Mutating a helical minibinder against a Rieske domain

The starting design was an 84-residue minibinder that laid its second and third helices across a mostly loop-built surface of a Rieske domain-containing protein from Nitrospirota.

Target sequence, possibly one domain of the full protein: MPFVPVAKVSDIPPGSALLVEMKERDIALYYLDGQVYATTDLCPHQGASLSGGTLNGEKIVCPWHQWCFNVKDGSSPMNPRLKIKTYEVKEEGDQVFVMVPDSE

Starting binder sequence: QPLYEAAAREMERIARKYPSIVVKNAAQRLARKVRRFEVESLEEIRRIIRSGRREYSELAELTDVPGDEHDELFDELEEYFENQ

Computed backbone of the complex, before any changes:
């Protein structure tokens, strides 16, 4: 599974997220404390766009119904059984890479 | 009309039958994706639909929210594009 170049660090809005559309899935990128993190863009609640939400500390807050997820590990403080998918990230200078499993 | 525009319009048309915001969001993501990548092969359109279905199936497994309508959307999309 290769790292795929997806964005520039400088394009990631502070306090929010950047949507990355790929053929196989949609990913949200977050800049937090000098590092980039990646999760699915699909909020488990009705598939709302997490990248349209607000990053509050380590948590992305879904814009529709305010479900919260930790961007580092995908966990939800509101529901310990609920964990969204995260992706491994590599940064080389301003270039962000994400490791996405080949799904097919 | 390019294939990706025709495909995107069909995805949007099929989705209009469903009142659910989940279904409309799923179809909009698919339509935007085939347009963004300017997809020119039916096989690749089918792969994108199957990948979207897999994403939403993973989502449904995580929550108690019923996924019946988006399963119906993906059944219809897969059937339509298999018959092209």
């Amino acid at each position: 599974m290769p790292f795929v170049p997806v964005a520039k660090v400088s394009d990631i809005p502070p306090g929010s997220a950047l949507l990355v559309e790929m053929k196989e899935r949609d990913i949200a990128l977050y800049y937090l404390d000098g590092q980039v993190y990646a999760t699915t863009d699909l909020c488990p609640h009705q598939g709302a766009s997490l990248s349209g939400g607000t990053l509050n500390g380590e948590k992305i807050v879904c814009p529709w119904h305010q479900w919260c997820f930790n961007v580092k590990d995908g966990s939800s403080p509101m529901n310990p059984r609920l964990k969204i998918k995260t992706y491994e990230v590599k940064e080389e200078g301003d270039q962000v890479f994400v490791m996405v499993p080949d799904s097919e | 009309q390019p294939l990706y525009e025709a495909a995107a319009r069909e995805m949007e048309r099929i989705a209009r039958k469903y009142p659910s915001i989940v279904v409309k969001n799923a179809a909009q993501r698919l339509a935007r994706k085939v347009r963004r990548f300017e997809v020119e092969s039916l096989e690749e359109i089918r792969r994108i639909i199957r990948s979207g279905r897999r994403e939403y199936s993973e989502l449904a497994e995580l929550t108690d929210v019923p996924g019946d309508e988006h399963d119906e959307l993906f059944d219809e999309l897969e059937e339509y594009f298999e018959n092209q």

From helix 2, the binder's R29, R32 and K33 formed salt bridges to an acidic patch made of target E21, D26 and D41. Helix 3 ran past target K23, E24 and R25 and rested on the nonpolar target residues L42 and P44. All structures and outcomes described here were predicted by computer, and none was tested experimentally. Each design added mutations to the best binder so far, called the baseline.

The first design combined K33L and L59F. K33 had paired with target D26 and hydrogen-bonded to the backbone of target M22, while L59 lay against target L42 and P44. The pair was predicted to be very harmful, and the binder could not be placed reliably. Losing the lysine's charge or crowding the interface with phenylalanine could each have been responsible.

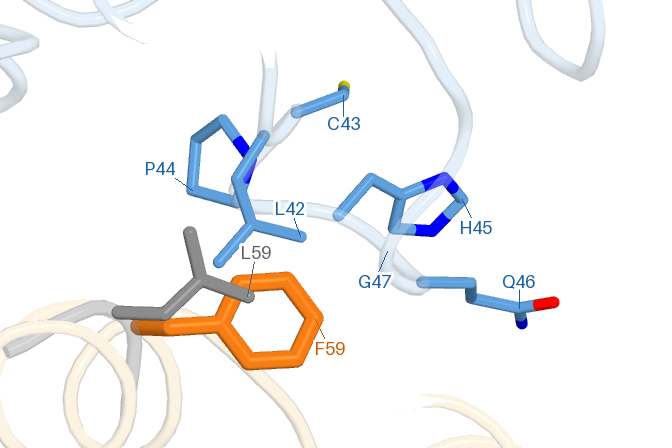
L59F beside target L42, C43 and P44, with the old side chain in gray, the new one in orange and target residues in blue. Throughout, dashed lines are the polar contacts of just the one model drawn; the text counts only contacts that most of the models share.

Next came R29G and I48S. R29 had bridged target D26 and D41, leaned on target L42 and hydrogen-bonded to the backbone of target G47; I48 touched target K23. This design underperformed badly in silico, with no dependable bound arrangement. Glycine offers none of arginine's interactions and tends to loosen helices, though the small, polar serine may also have contributed.

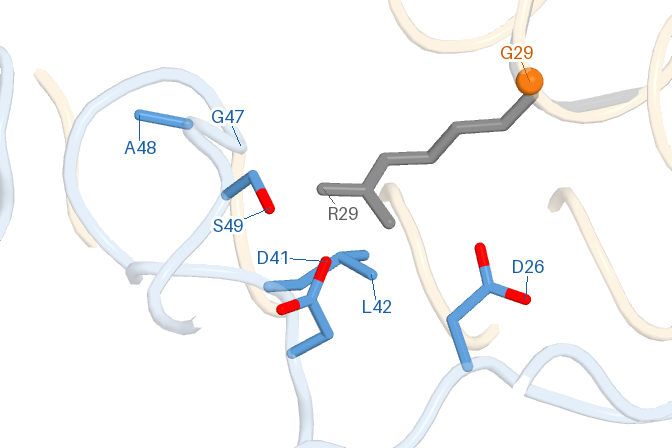
R29G, overlaid on the earlier design's pose, with target D26, D41, L42 and G47.

R29M and I48V changed the same two residues, the partners of target D26 and D41 and of target K23. They were predicted to impair binding severely. V48 still reached target K23, but M29 only grazed target D26, which now paired with binder R32. Methionine is long but uncharged, so the missing salt bridges were the likely cost.

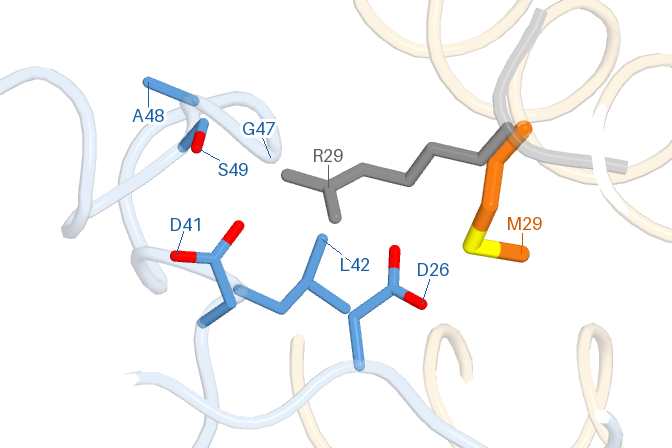
R29M near target D26, D41 and L42.

Another design paired R29S with R32Q, replacing both the arginine between target D26 and D41 and the one paired with target E21. The predicted harm was large. S29 made no lasting contact, and Q32 only brushed target E21. Neutral polar groups apparently could not stand in for positive charges facing this acidic patch.

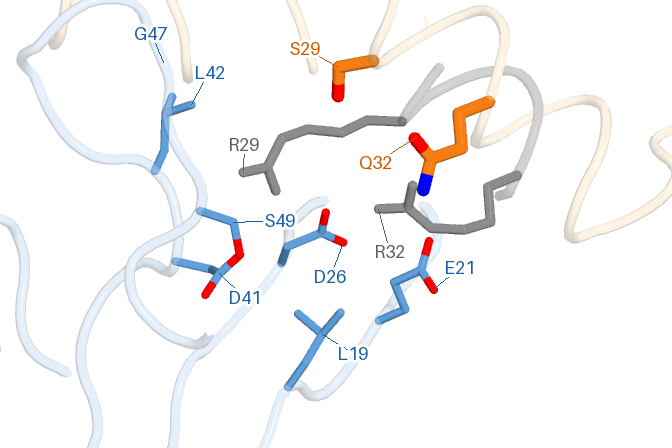
R29S and R32Q with target E21, D26 and D41.

L59V shortened the residue lying on target L42 and P44, and H70F altered a helix 4 position with no regular target contact. Together they were predicted to be harmless but no improvement, so the baseline stayed. V59 kept both contacts and F70 gained none, while binder I21 lost touch with target W64. A smaller aliphatic side chain seemed sufficient at position 59.

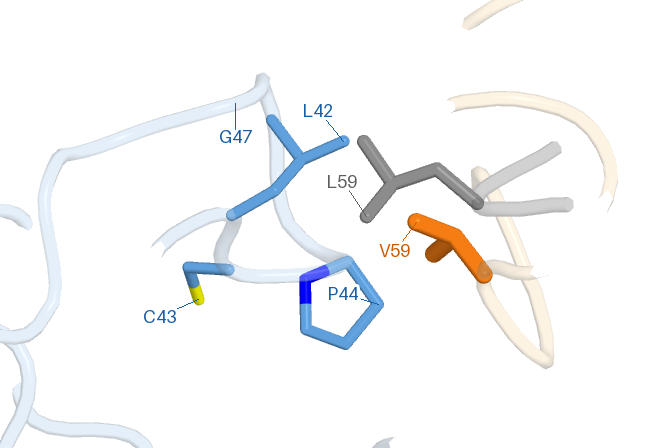
L59V next to target L42 and P44.

I21V and Y56W changed residues that rested on target W64 and L42, respectively. The design performed about like the baseline in silico and was not kept. V21 added target Q46, W56 added target G47, and binder N25 hydrogen-bonded to the Q46 backbone. The loss of a salt bridge between binder E58 and target R25 may have offset these additions.

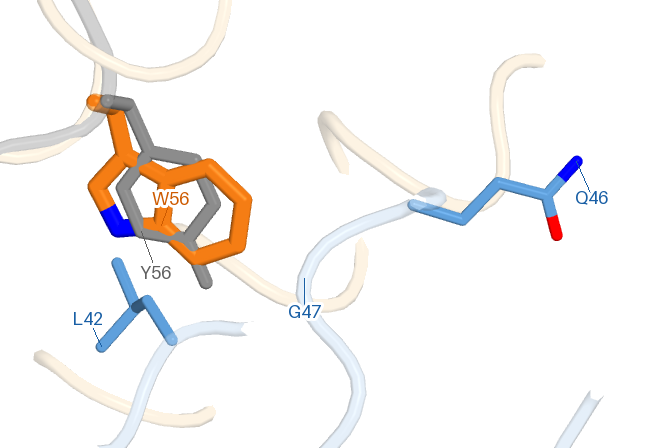
Y56W with target L42, Q46 and G47.

R29P was then tried with T63I, replacing the arginine that bridged target D26 and D41 and a threonine touching target P44. Predicted binding was greatly impaired. I63 stayed on target P44, but P29 held no contact, and binder I21, V22 and I48 also lost theirs. Proline probably disturbed helix 2 as well as removing the charge.

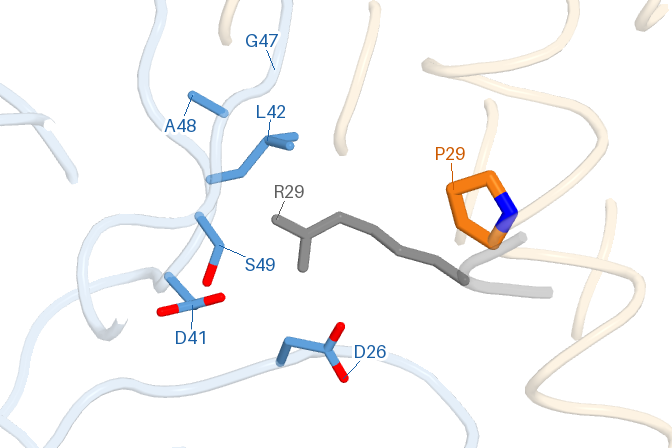
R29P near target D26, D41 and G47.

The following design joined S51A to T63I; the old residues had touched target E24 and P44, respectively. It outperformed the starting design in silico and became the baseline. A51 remained against target E24, and I63 reached target W67 as well as P44, although binder E55 lost a hydrogen bond and E58 a salt bridge. Isoleucine plausibly suited that nonpolar pair, and alanine favors helices, so either could have helped. The result also pointed to R29P as the previous design's problem.

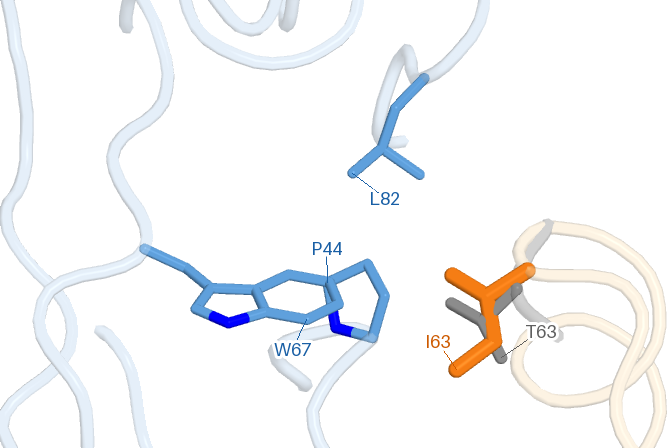
T63I with target P44, W67 and L82.

In this baseline, L59 touched target L42, C43 and P44, and L62 touched target L82. Trimming both, with L59A and L62A, was predicted to be neutral, and neither mutation was carried forward. A59 still met target L42 and P44, while A62 only skimmed target R81, L82 and K83. Binder E55 regained its hydrogen bond to the backbone of target D26. Neither leucine's bulk appeared essential.

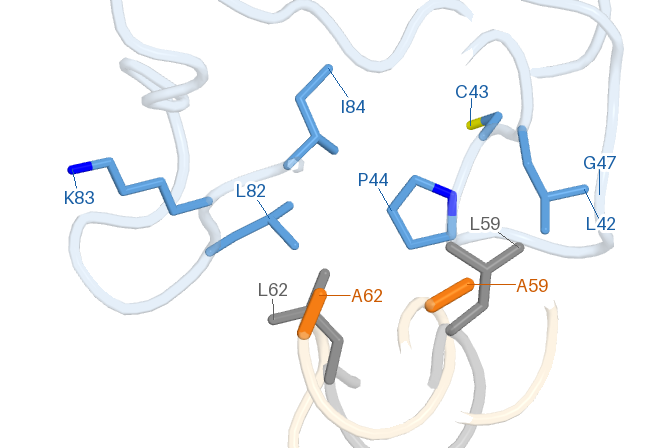
L59A and L62A beside target L42, P44 and L82.

N25I and K33Y came next. N25 had lain against target W64, and K33 held target D26 and the backbone of target M22. In silico, the design underperformed by a wide margin. I25 touched target G47 and W64, while Y33 spread along target K23 through D26 and hydrogen-bonded to the D26 backbone. The broader contact probably failed to replace the lysine's salt bridge, even with binder R32 now pairing with target D26, but N25I may have shared the blame.

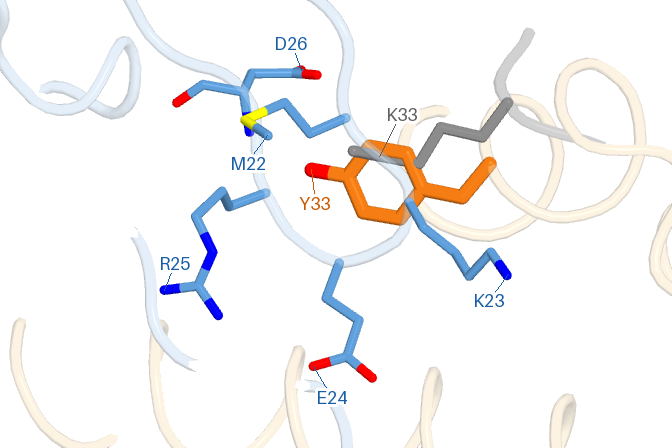
K33Y along target M22 through D26.

F37A and Y56I replaced two aromatic residues, the first covering target E21, M22 and K23 and the second lying on target L42. These mutations were predicted to be highly harmful, leaving the binder's position uncertain. One or both rings likely supplied packing surface that the smaller side chains could not.

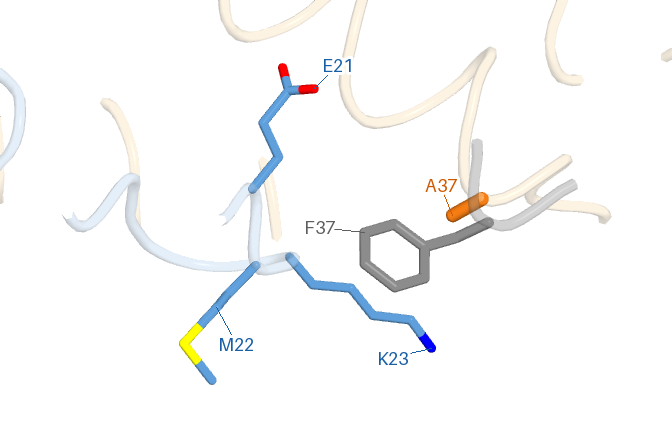
F37A with target E21, M22 and K23.

I21P changed the residue touching target W64, and G52I added a side chain where helix 3 had made no consistent contact. The combination was predicted to improve binding and became the baseline. P21 settled against target Q46 and I52 against target E24, while binder E55 left target R25 and L42 to pair with target K85. Proline is often tolerated near the start of a helix, and isoleucine may have filled a gap, but their effects were not separated.

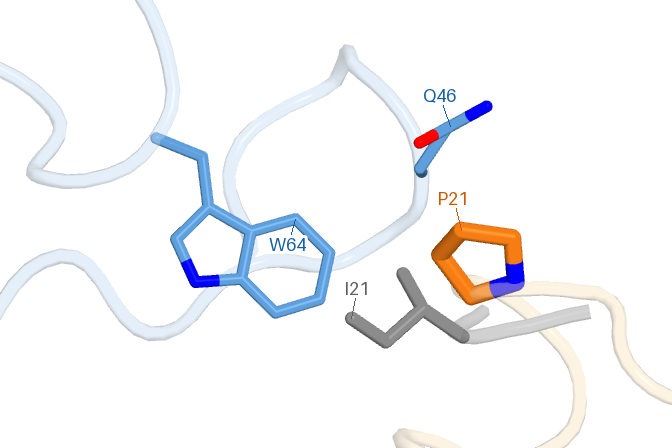
I21P near target Q46 and W64.

V22L and L59F enlarged two residues, V22 on target Q46 and L59 on target L42, C43 and P44. The design underperformed in silico. L22 kept its partner, but F59 traded target L42 and C43 for I84, and binder E55 and E58 both lost salt bridges to target K85. The ring may have been too bulky, shifting helix 3, which would fit the earlier tolerance of valine and alanine.

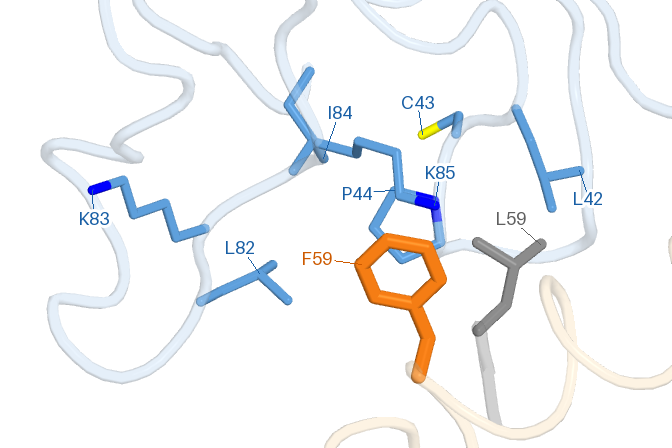
L59F among target L42, P44, I84 and K85.

P21I restored the original residue where proline touched target Q46, and K33R replaced the lysine that held target D26 and the backbone of target M22 and R25. The prediction was that this pair impaired binding. I21 touched target Q46 and W64, and R33 kept the salt bridge while bonding to the backbone of target M22, K23 and E24. Elsewhere, binder I48 lost target K23 and binder E55 lost target K85. Those losses may have mattered, but the contacts gave no clear explanation.

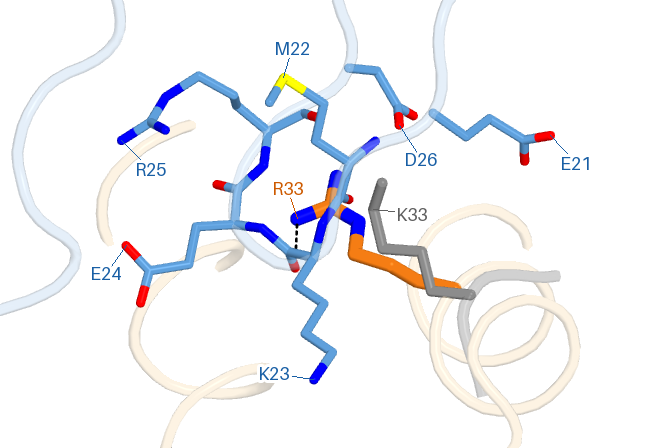
K33R with target M22, K23, E24 and D26.

K33E and E55R reversed two charges, which had been paired with target D26 and K85, respectively. This was predicted to do great harm, and no trustworthy complex emerged. In the baseline arrangement each new side chain would face a like charge, making repulsion the probable cause.

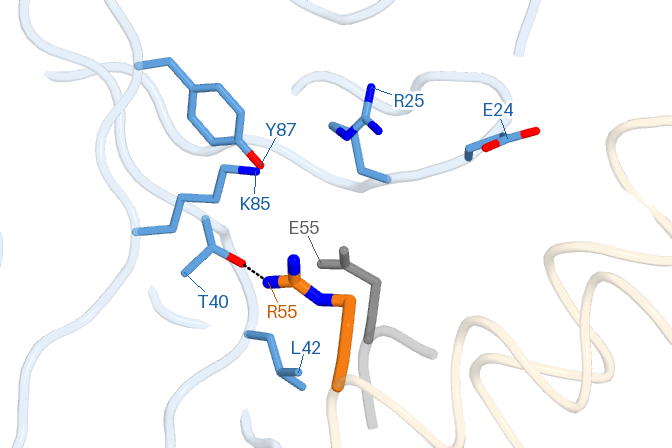
E55R near target R25, L42 and K85.

M11I altered a helix 1 residue without a stable target contact, and Y56H replaced the tyrosine on target L42 and G47. Together they were predicted to be harmful. I11 stayed out of contact, H56 kept only target L42, and binder E55 swapped target K85 for L42. The smaller, more polar ring may have covered this surface less well, although an effect of M11I on the binder's fold could not be excluded.

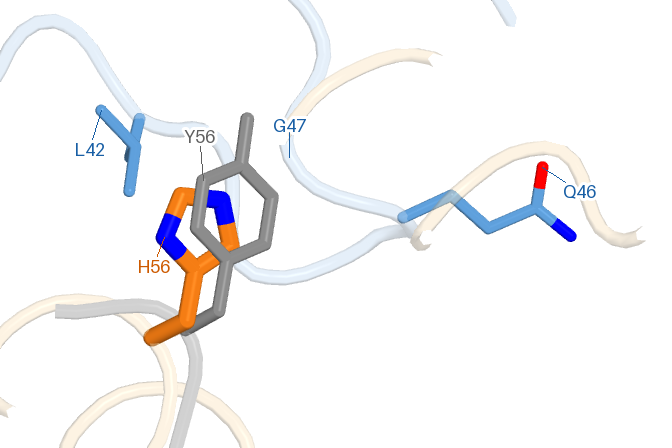
Y56H beside target L42, Q46 and G47.

F37K and L59D put charges in place of the ring on target E21, M22 and K23 and the leucine on target L42, C43 and P44. The design underperformed heavily in silico. K37 scarcely reached target E21, and D59 made only glancing contact with target T40 and L42. A few new contacts formed elsewhere, but presumably could not compensate for losing nonpolar packing on both helices.

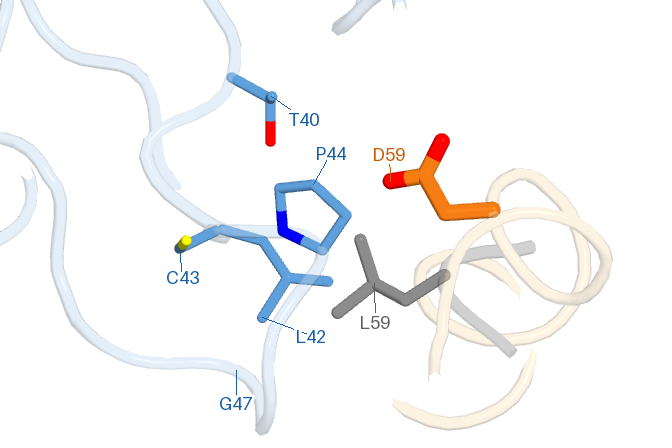
L59D with target T40, L42 and P44.

The best design overall was the baseline carrying I21P, S51A, G52I and T63I. It far outperformed the starting design in silico, and its interface was predicted with confidence.

Final binder sequence: QPLYEAAAREMERIARKYPSPVVKNAAQRLARKVRRFEVESLEEIRRIIRAIRREYSELAELIDVPGDEHDELFDELEEYFENQ

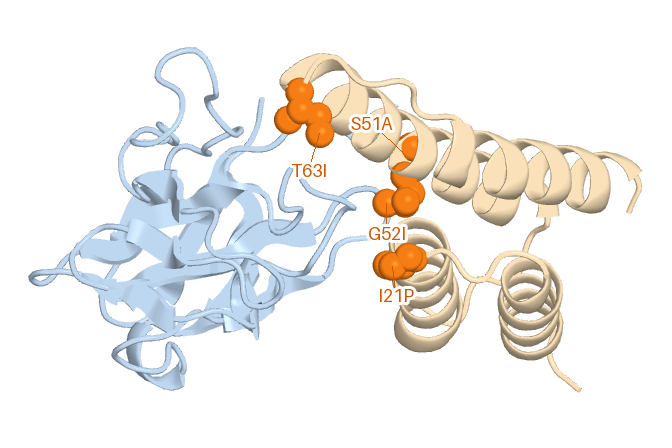
The final complex, with the target in pale blue, the binder in pale orange and side chains that differ from the start as orange spheres.

Against this target, the predictions favored positive charge on helix 2: arginine at binder position 29 for target D26 and D41, and lysine at 33 for target D26 and the nearby backbone, supported by R32 on target E21. Every design that changed position 29 or 33 underperformed, although each carried a second mutation. On helix 3, the best design kept glutamates facing the target's lysines, with E44 on target K23 and E55 and E58 on target K85.

Around these charges, the predictions favored nonpolar packing: phenylalanine at binder position 37, tyrosine or tryptophan at 56, and a small or medium aliphatic residue at 59 over target L42 and P44. The gains came in pairs, A51 with I63 and P21 with I52, placing nonpolar side chains against target E24, P44, Q46 and W67. The changes to avoid, judging by the designs that contained them, were removing or reversing the key charges, putting glycine or proline at 29, shrinking or removing the aromatic rings, and placing a bulky ring or a negative charge at 59.